# Side-chain replacements in a minibinder against EACC1

The target is EACC1, an effector-associated constant component from Streptomyces.

Target sequence: MDVKLFIEKESGEDSRDVIELADDLKAELGHSCEGEIDLLFEEAQPGTAPGKGPMAMAGALLVRLGESEGPVGLLRSLFSWLARTDRAVEISVNGVEMKLTRSTPEQQERIVQAVLERIAAGS

Starting binder sequence: SQIREDADEIEFIVQKMAEHTKNPNLKKEIEKTIEEIKKIKNMDEKELEELMKILEKKMKKYMKLMVQ

All structures and binding outcomes here are computed predictions, untested by experiment.

## E5D, I10L and E56K

The mutant carrying E5D and I10L in helix 1 and E56K in helix 3 is predicted to bind better than the starting design. L10 keeps isoleucine's contact with target P54 and also reaches M55 in the same loop. K56 retains target P54 but gives up M55, while D5 loses a glancing contact with target R16. Leucine's reach may help, although the effects cannot be separated. All three replacements enter the parent sequence, the best design so far, on which new mutants are built.

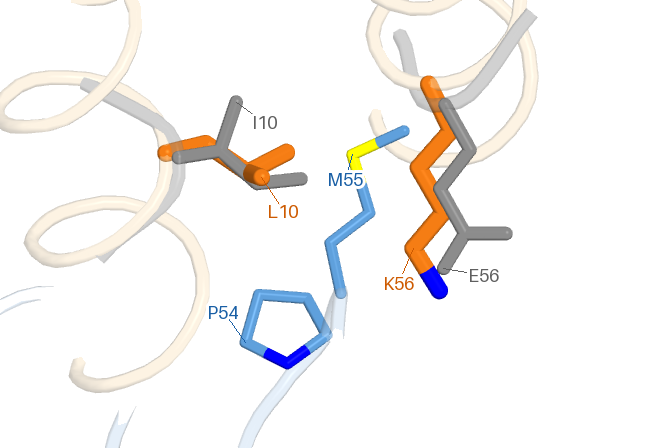
E56K and I10L beside target P54 and M55, with old side chains in gray, new ones in orange and target residues in blue. Throughout, dashed lines are the polar contacts of just the one model drawn; some don't hold up in repeat predictions, and the text doesn't count them.

## D6T, I13L and M52F

Together, D6T, I13L and M52F are predicted to destabilize the complex greatly. In helix 1, L13 still meets target S15 and M57 but loses I19, and binder E9 loses its hydrogen bond to the target S15 backbone. T6 stays against target P54, whereas F52 loses methionine's faint contact there. Leucine branches farther from the backbone than isoleucine and may fit position 13 poorly. The parent sequence is kept.

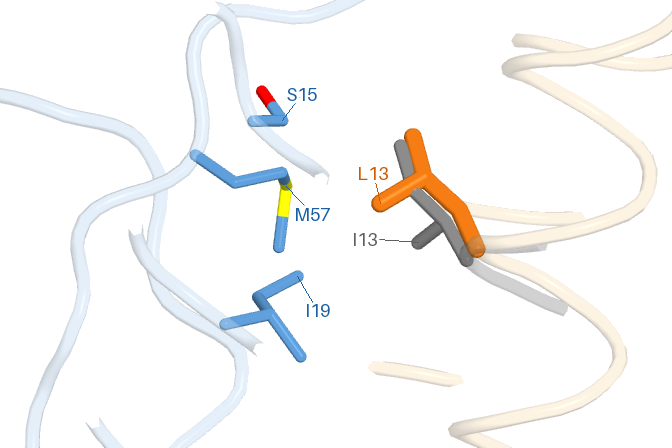
I13L with target S15, I19 and M57.

## D6E, L10P and K16Q

With D6E, L10P and K16Q, all in helix 1, the modelled interaction gets much weaker. Neutral Q16 still lies against target I19 and F41 but cannot form lysine's salt bridge to target D23. P10 loses target M55, and E6 leaves target P54 to graze G53. Proline also lacks the amide hydrogen that a helix needs, so distortion may compound the lost charge pair. None is carried forward.

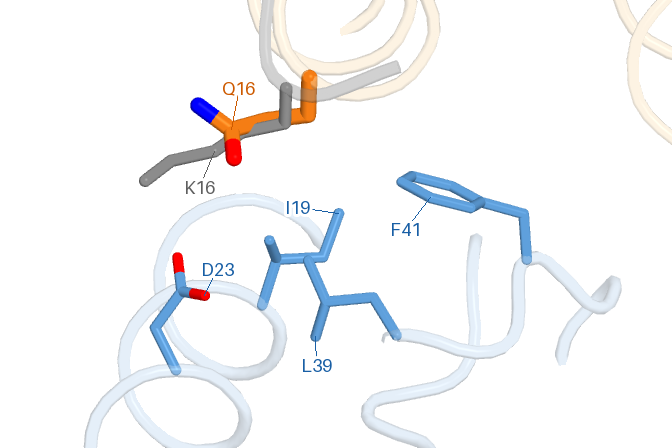
K16Q among target I19, D23, L39 and F41.

## I3L, L10I and M66N

The I3L, L10I and M66N mutant is predicted to bind worse and is set aside. Position 3 makes no lasting target contact with either side chain. Restoring I10 removes the contact with target M55, and polar N66 in helix 3 only brushes the target F41 ring on which methionine rests. Either loss of nonpolar packing could be responsible.

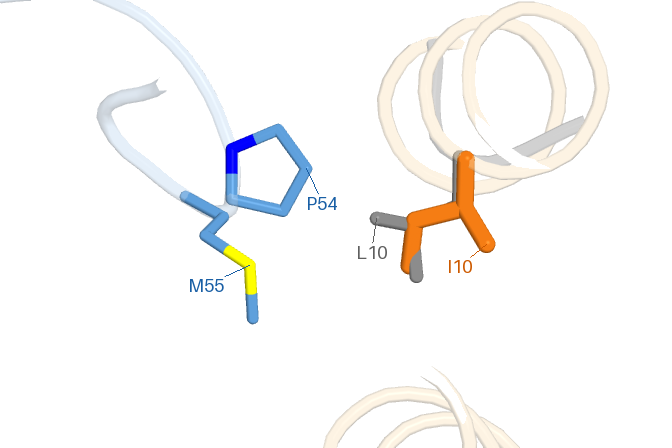
L10I beside target P54 and M55.

## D6R, M17L and M66S

Combining D6R, M17L and M66S is predicted to be severely damaging. R6 and L17 preserve contacts with target P54 and F41 respectively, but the small S66 scarcely reaches F41. Elsewhere, binder K22 loses its salt bridge to target E36, and binder E9 and K60 separate from target P54 and M55. These scattered losses suggest a broadly loosened interface, and the parent sequence stands.

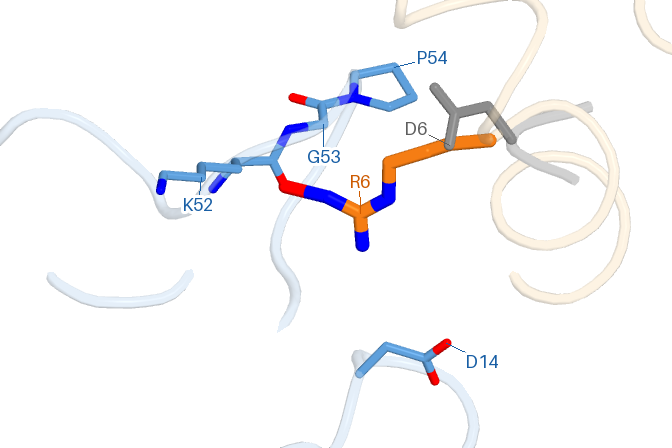
D6R near target D14, K52, G53 and P54.

## E9W, L10Y and I13L

The replacements E9W, L10Y and I13L give a mutant predicted to bind far worse. In the parent sequence, E9 hydrogen-bonds to the side chain and backbone of target S15. Tryptophan gains packing against target M55 and M57 but forms neither bond. Y10 keeps leucine's partners, while L13 exchanges target S15 and I19 for F41. Added bulk seems a poor substitute for well-placed polar contacts, and the mutant is discarded.

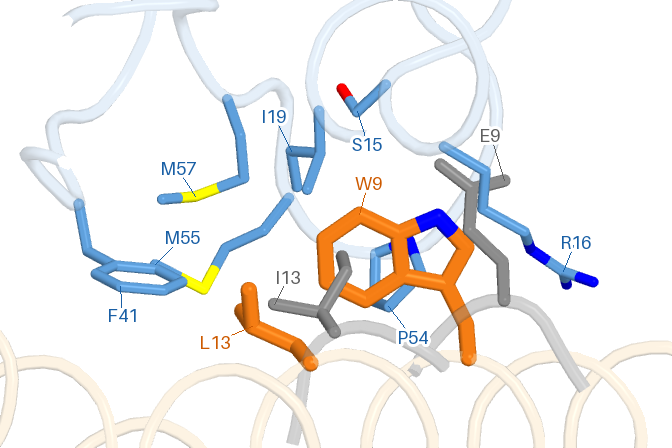
E9W and I13L with target S15, R16, I19, F41, P54, M55 and M57.

## E9Y, K16I and K56M

E9Y, K16I and K56M are predicted to destabilize the complex sharply and are not retained. The binder cannot be placed reliably, so its new contacts are unknown. Removing the groups that bond to target S15 and D23 is a plausible cause.

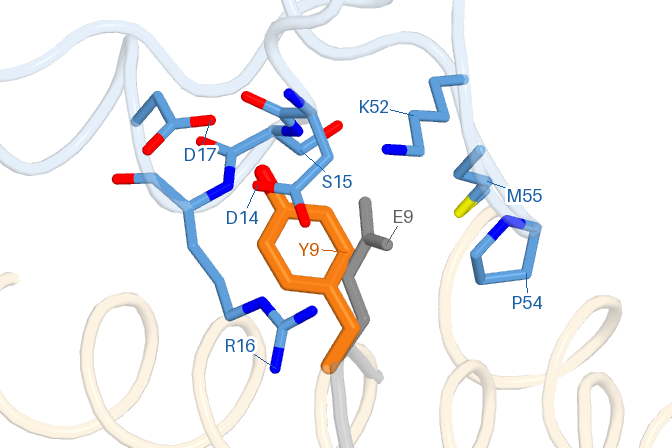
E9Y, laid onto the parent sequence's pose, near target D14, S15, R16 and P54.

## M43L

The single replacement M43L is predicted to be tolerated, leaving binding about the same. Neither side chain at this binder loop position holds a contact with the target, which probably explains the indifference. The parent sequence keeps M43.

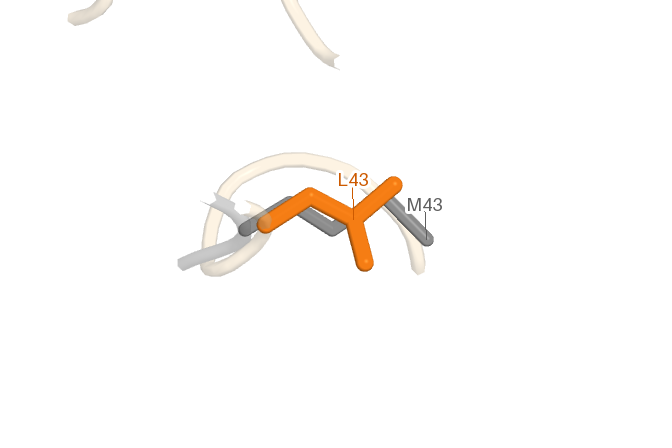
M43L in the binder, with no target residue near enough to draw.

## D5E, E9D and L10I

Under D5E, E9D and L10I, the modelled interaction weakens greatly. D9 keeps glutamate's charge and gains a salt bridge to target R16, yet loses the hydrogen bonds to target S15, perhaps because it is one methylene shorter. I10 again lacks target M55, binder I13 loses target M57, and position 5 remains unengaged. Charge alone appears insufficient at position 9. The parent sequence is unchanged.

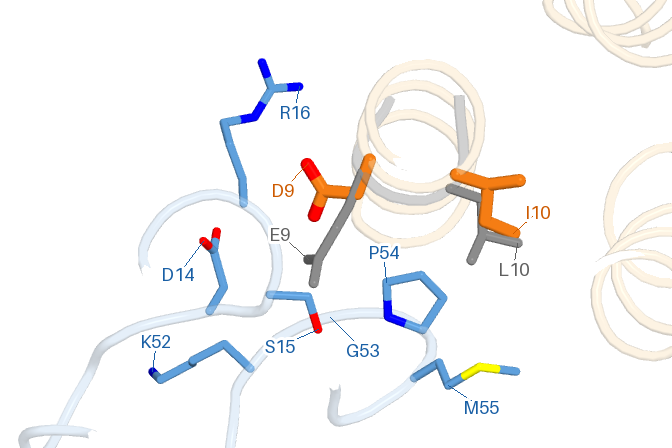
E9D and L10I near target D14, S15, R16, P54 and M55.

## E9T, L10I and M66N

The mutant with E9T, L10I and M66N is predicted to bind much worse and is dropped. Of glutamate's partners, T9 retains only target P54. I10 and N66 repeat their losses at target M55 and F41. The same pair accompanies I3L in a milder decline, which points to E9T and the missing bonds to target S15 as an added cost.

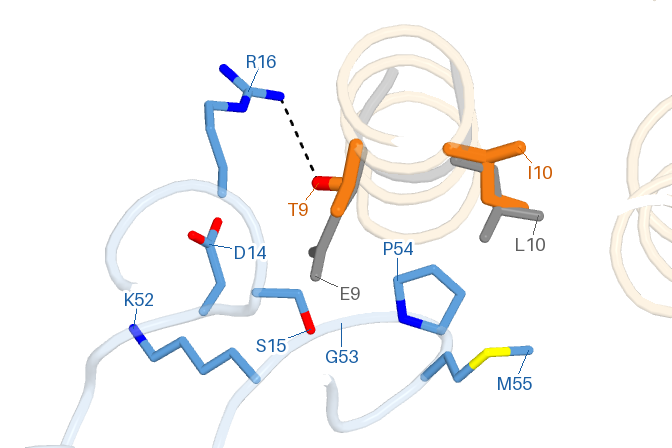
E9T and L10I with target D14, S15, R16, P54 and M55.

## D8W

On its own, D8W in helix 1 is predicted to be damaging. D8 lightly contacts target R16, whereas tryptophan finds no stable partner. Binder M52 and K56 gain contacts with target P54, but binder E9 loses its bond to the target S15 side chain. A peripheral replacement may therefore act by disturbing its neighbor. D8 stays.

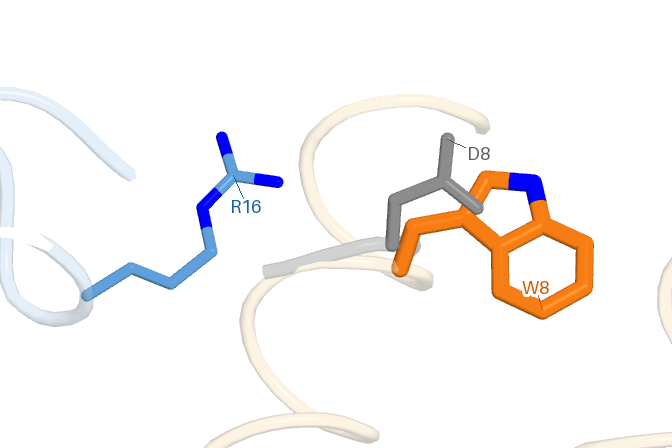
D8W beside target R16.

## D8Q, E9S and M17P

D8Q, E9S and M17P make the modelled interaction far weaker, and none is adopted. No dependable binding arrangement emerges, so contacts cannot explain the result. Serine may be too short to do the work of E9, and proline may disrupt helix 1 where M17 normally meets target F41.

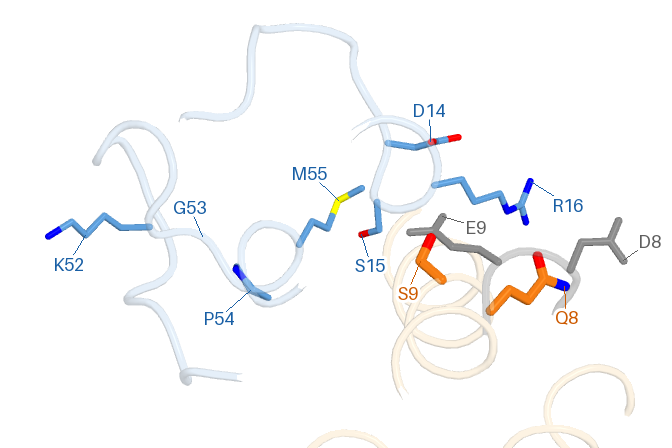
E9S and D8Q near target D14, S15, R16 and P54.

## L10Y, M63Q and M66I

L10Y, M63Q and M66I are together predicted to destabilize the complex. In helix 3, M63 spans target F41, E42, E43 and M57; Q63 keeps only F41, adding a hydrogen bond to its backbone. I66 hardly reaches that ring, Y10 misses target M55, and binder I13 loses target M57. The polar gains, including a salt bridge from binder K60 to target E43, apparently fail to repay the lost packing. The parent sequence remains.

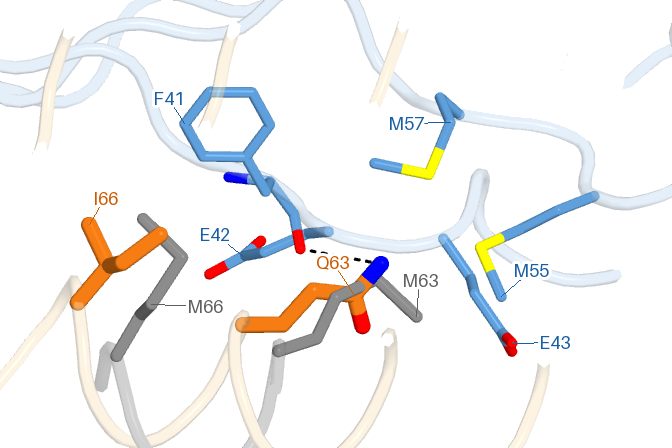
M63Q and M66I with target F41, E42, E43, M55 and M57.

## L10E

The lone replacement L10E is predicted to be advantageous. Glutamate stays against target P54 and trades leucine's packing on target M55 for a hydrogen bond to that residue's backbone. Binder K56 also gains bonds to the backbone of target G51 and G53, and binder D6 now contacts G53. This glycine-rich loop seems to reward polar partners for its exposed main chain. E10 joins the parent sequence.

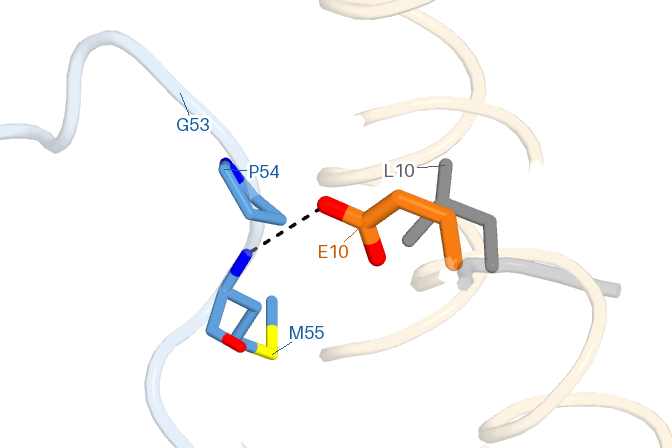
L10E beside target G53, P54 and M55.

## I13V, H20A and V67K

With I13V, H20A and V67K, the modelled interaction gets stronger. V13, β-branched like isoleucine, keeps target I19 and M57 while releasing S15. A20 retains target F41 but gives up histidine's contact with target L39 and hydrogen bond to D23. Near the end of helix 3, where valine has no steady partner, K67 forms a salt bridge with target E42. That pair may drive the gain, though no mutant isolates it. All three replacements are carried forward.

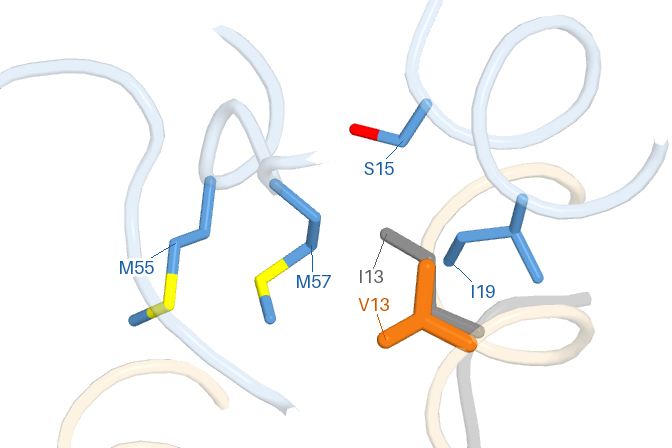
I13V among target S15, I19, M55 and M57.

## D5F, D8S and F12L

The D5F, D8S and F12L mutant is predicted to bind far worse and is rejected. Its position on the target is too uncertain to assign contacts. In the parent sequence, F12 covers R16, I19 and E20 on a target helix, while binder D5 and D8 skim R16. Losing the aromatic ring, the nearby negative charges, or both could explain the decline.

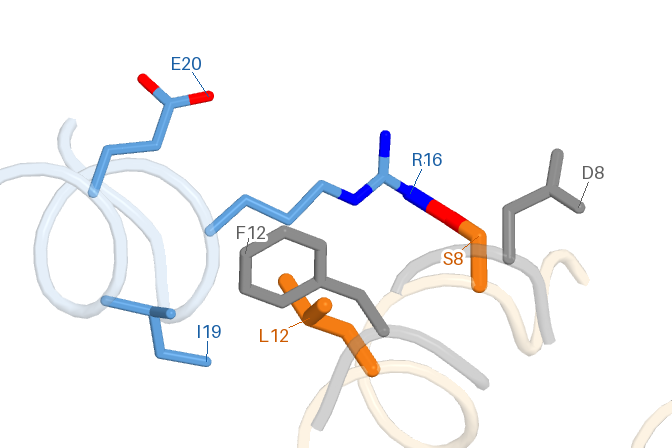
F12L and D8S with target R16, I19 and E20.

## E10D

E10D leaves predicted binding essentially unchanged. Aspartate preserves both the packing against target P54 and the hydrogen bond to the target M55 backbone, suggesting that either acidic side chain is long enough here. The parent sequence retains E10.

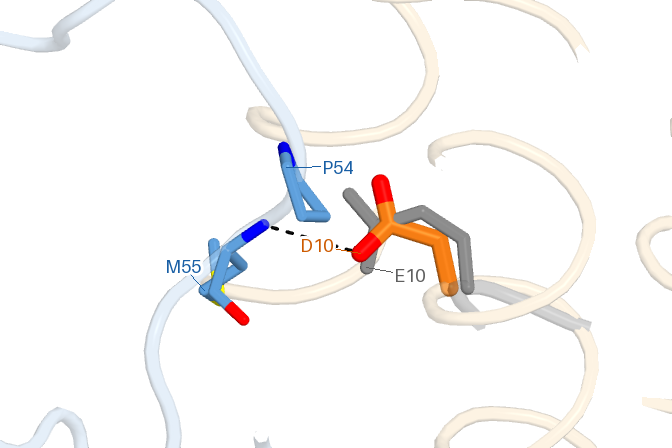
E10D beside target P54 and M55.

## The final design and what EACC1 favors

The best design carries E5D, I10E, I13V, H20A, E56K and V67K relative to the start. It is predicted to bind far better than the starting design, with a confidently modelled interface.

Final binder sequence: SQIRDDADEEEFVVQKMAEATKNPNLKKEIEKTIEEIKKIKNMDEKELEELMKILKKKMKKYMKLMKQ

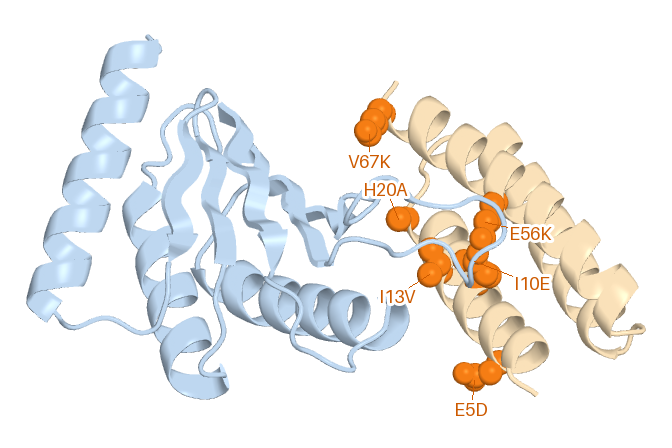
The final complex, with the target in pale blue, the binder in pale orange and side chains that differ from the start as orange spheres.

In binder helix 1, the predictions favor glutamate at position 9 to hydrogen-bond with target S15, despite the like charge of target D14 nearby. Position 10 suits glutamate or aspartate facing the target M55 backbone. An aromatic F12 and a β-branched residue at 13 cover target I19, while binder K16 pairs with target D23.

The favored design also surrounds target F41, M55 and M57 with nonpolar side chains, notably binder M17, M59, M63 and M66. Lysines serve the edges: binder K22 pairs with target E36 and D38, binder K56 bonds to the target G53 backbone, and binder K67 pairs with target E42.

The predictions disfavor replacing binder E9, F12 or K16, placing leucine at 13 or tryptophan at 8, making 63 or 66 polar, and putting proline in helix 1. Apart from D8W, these cautions come from combined replacements, so each individual contribution remains an inference.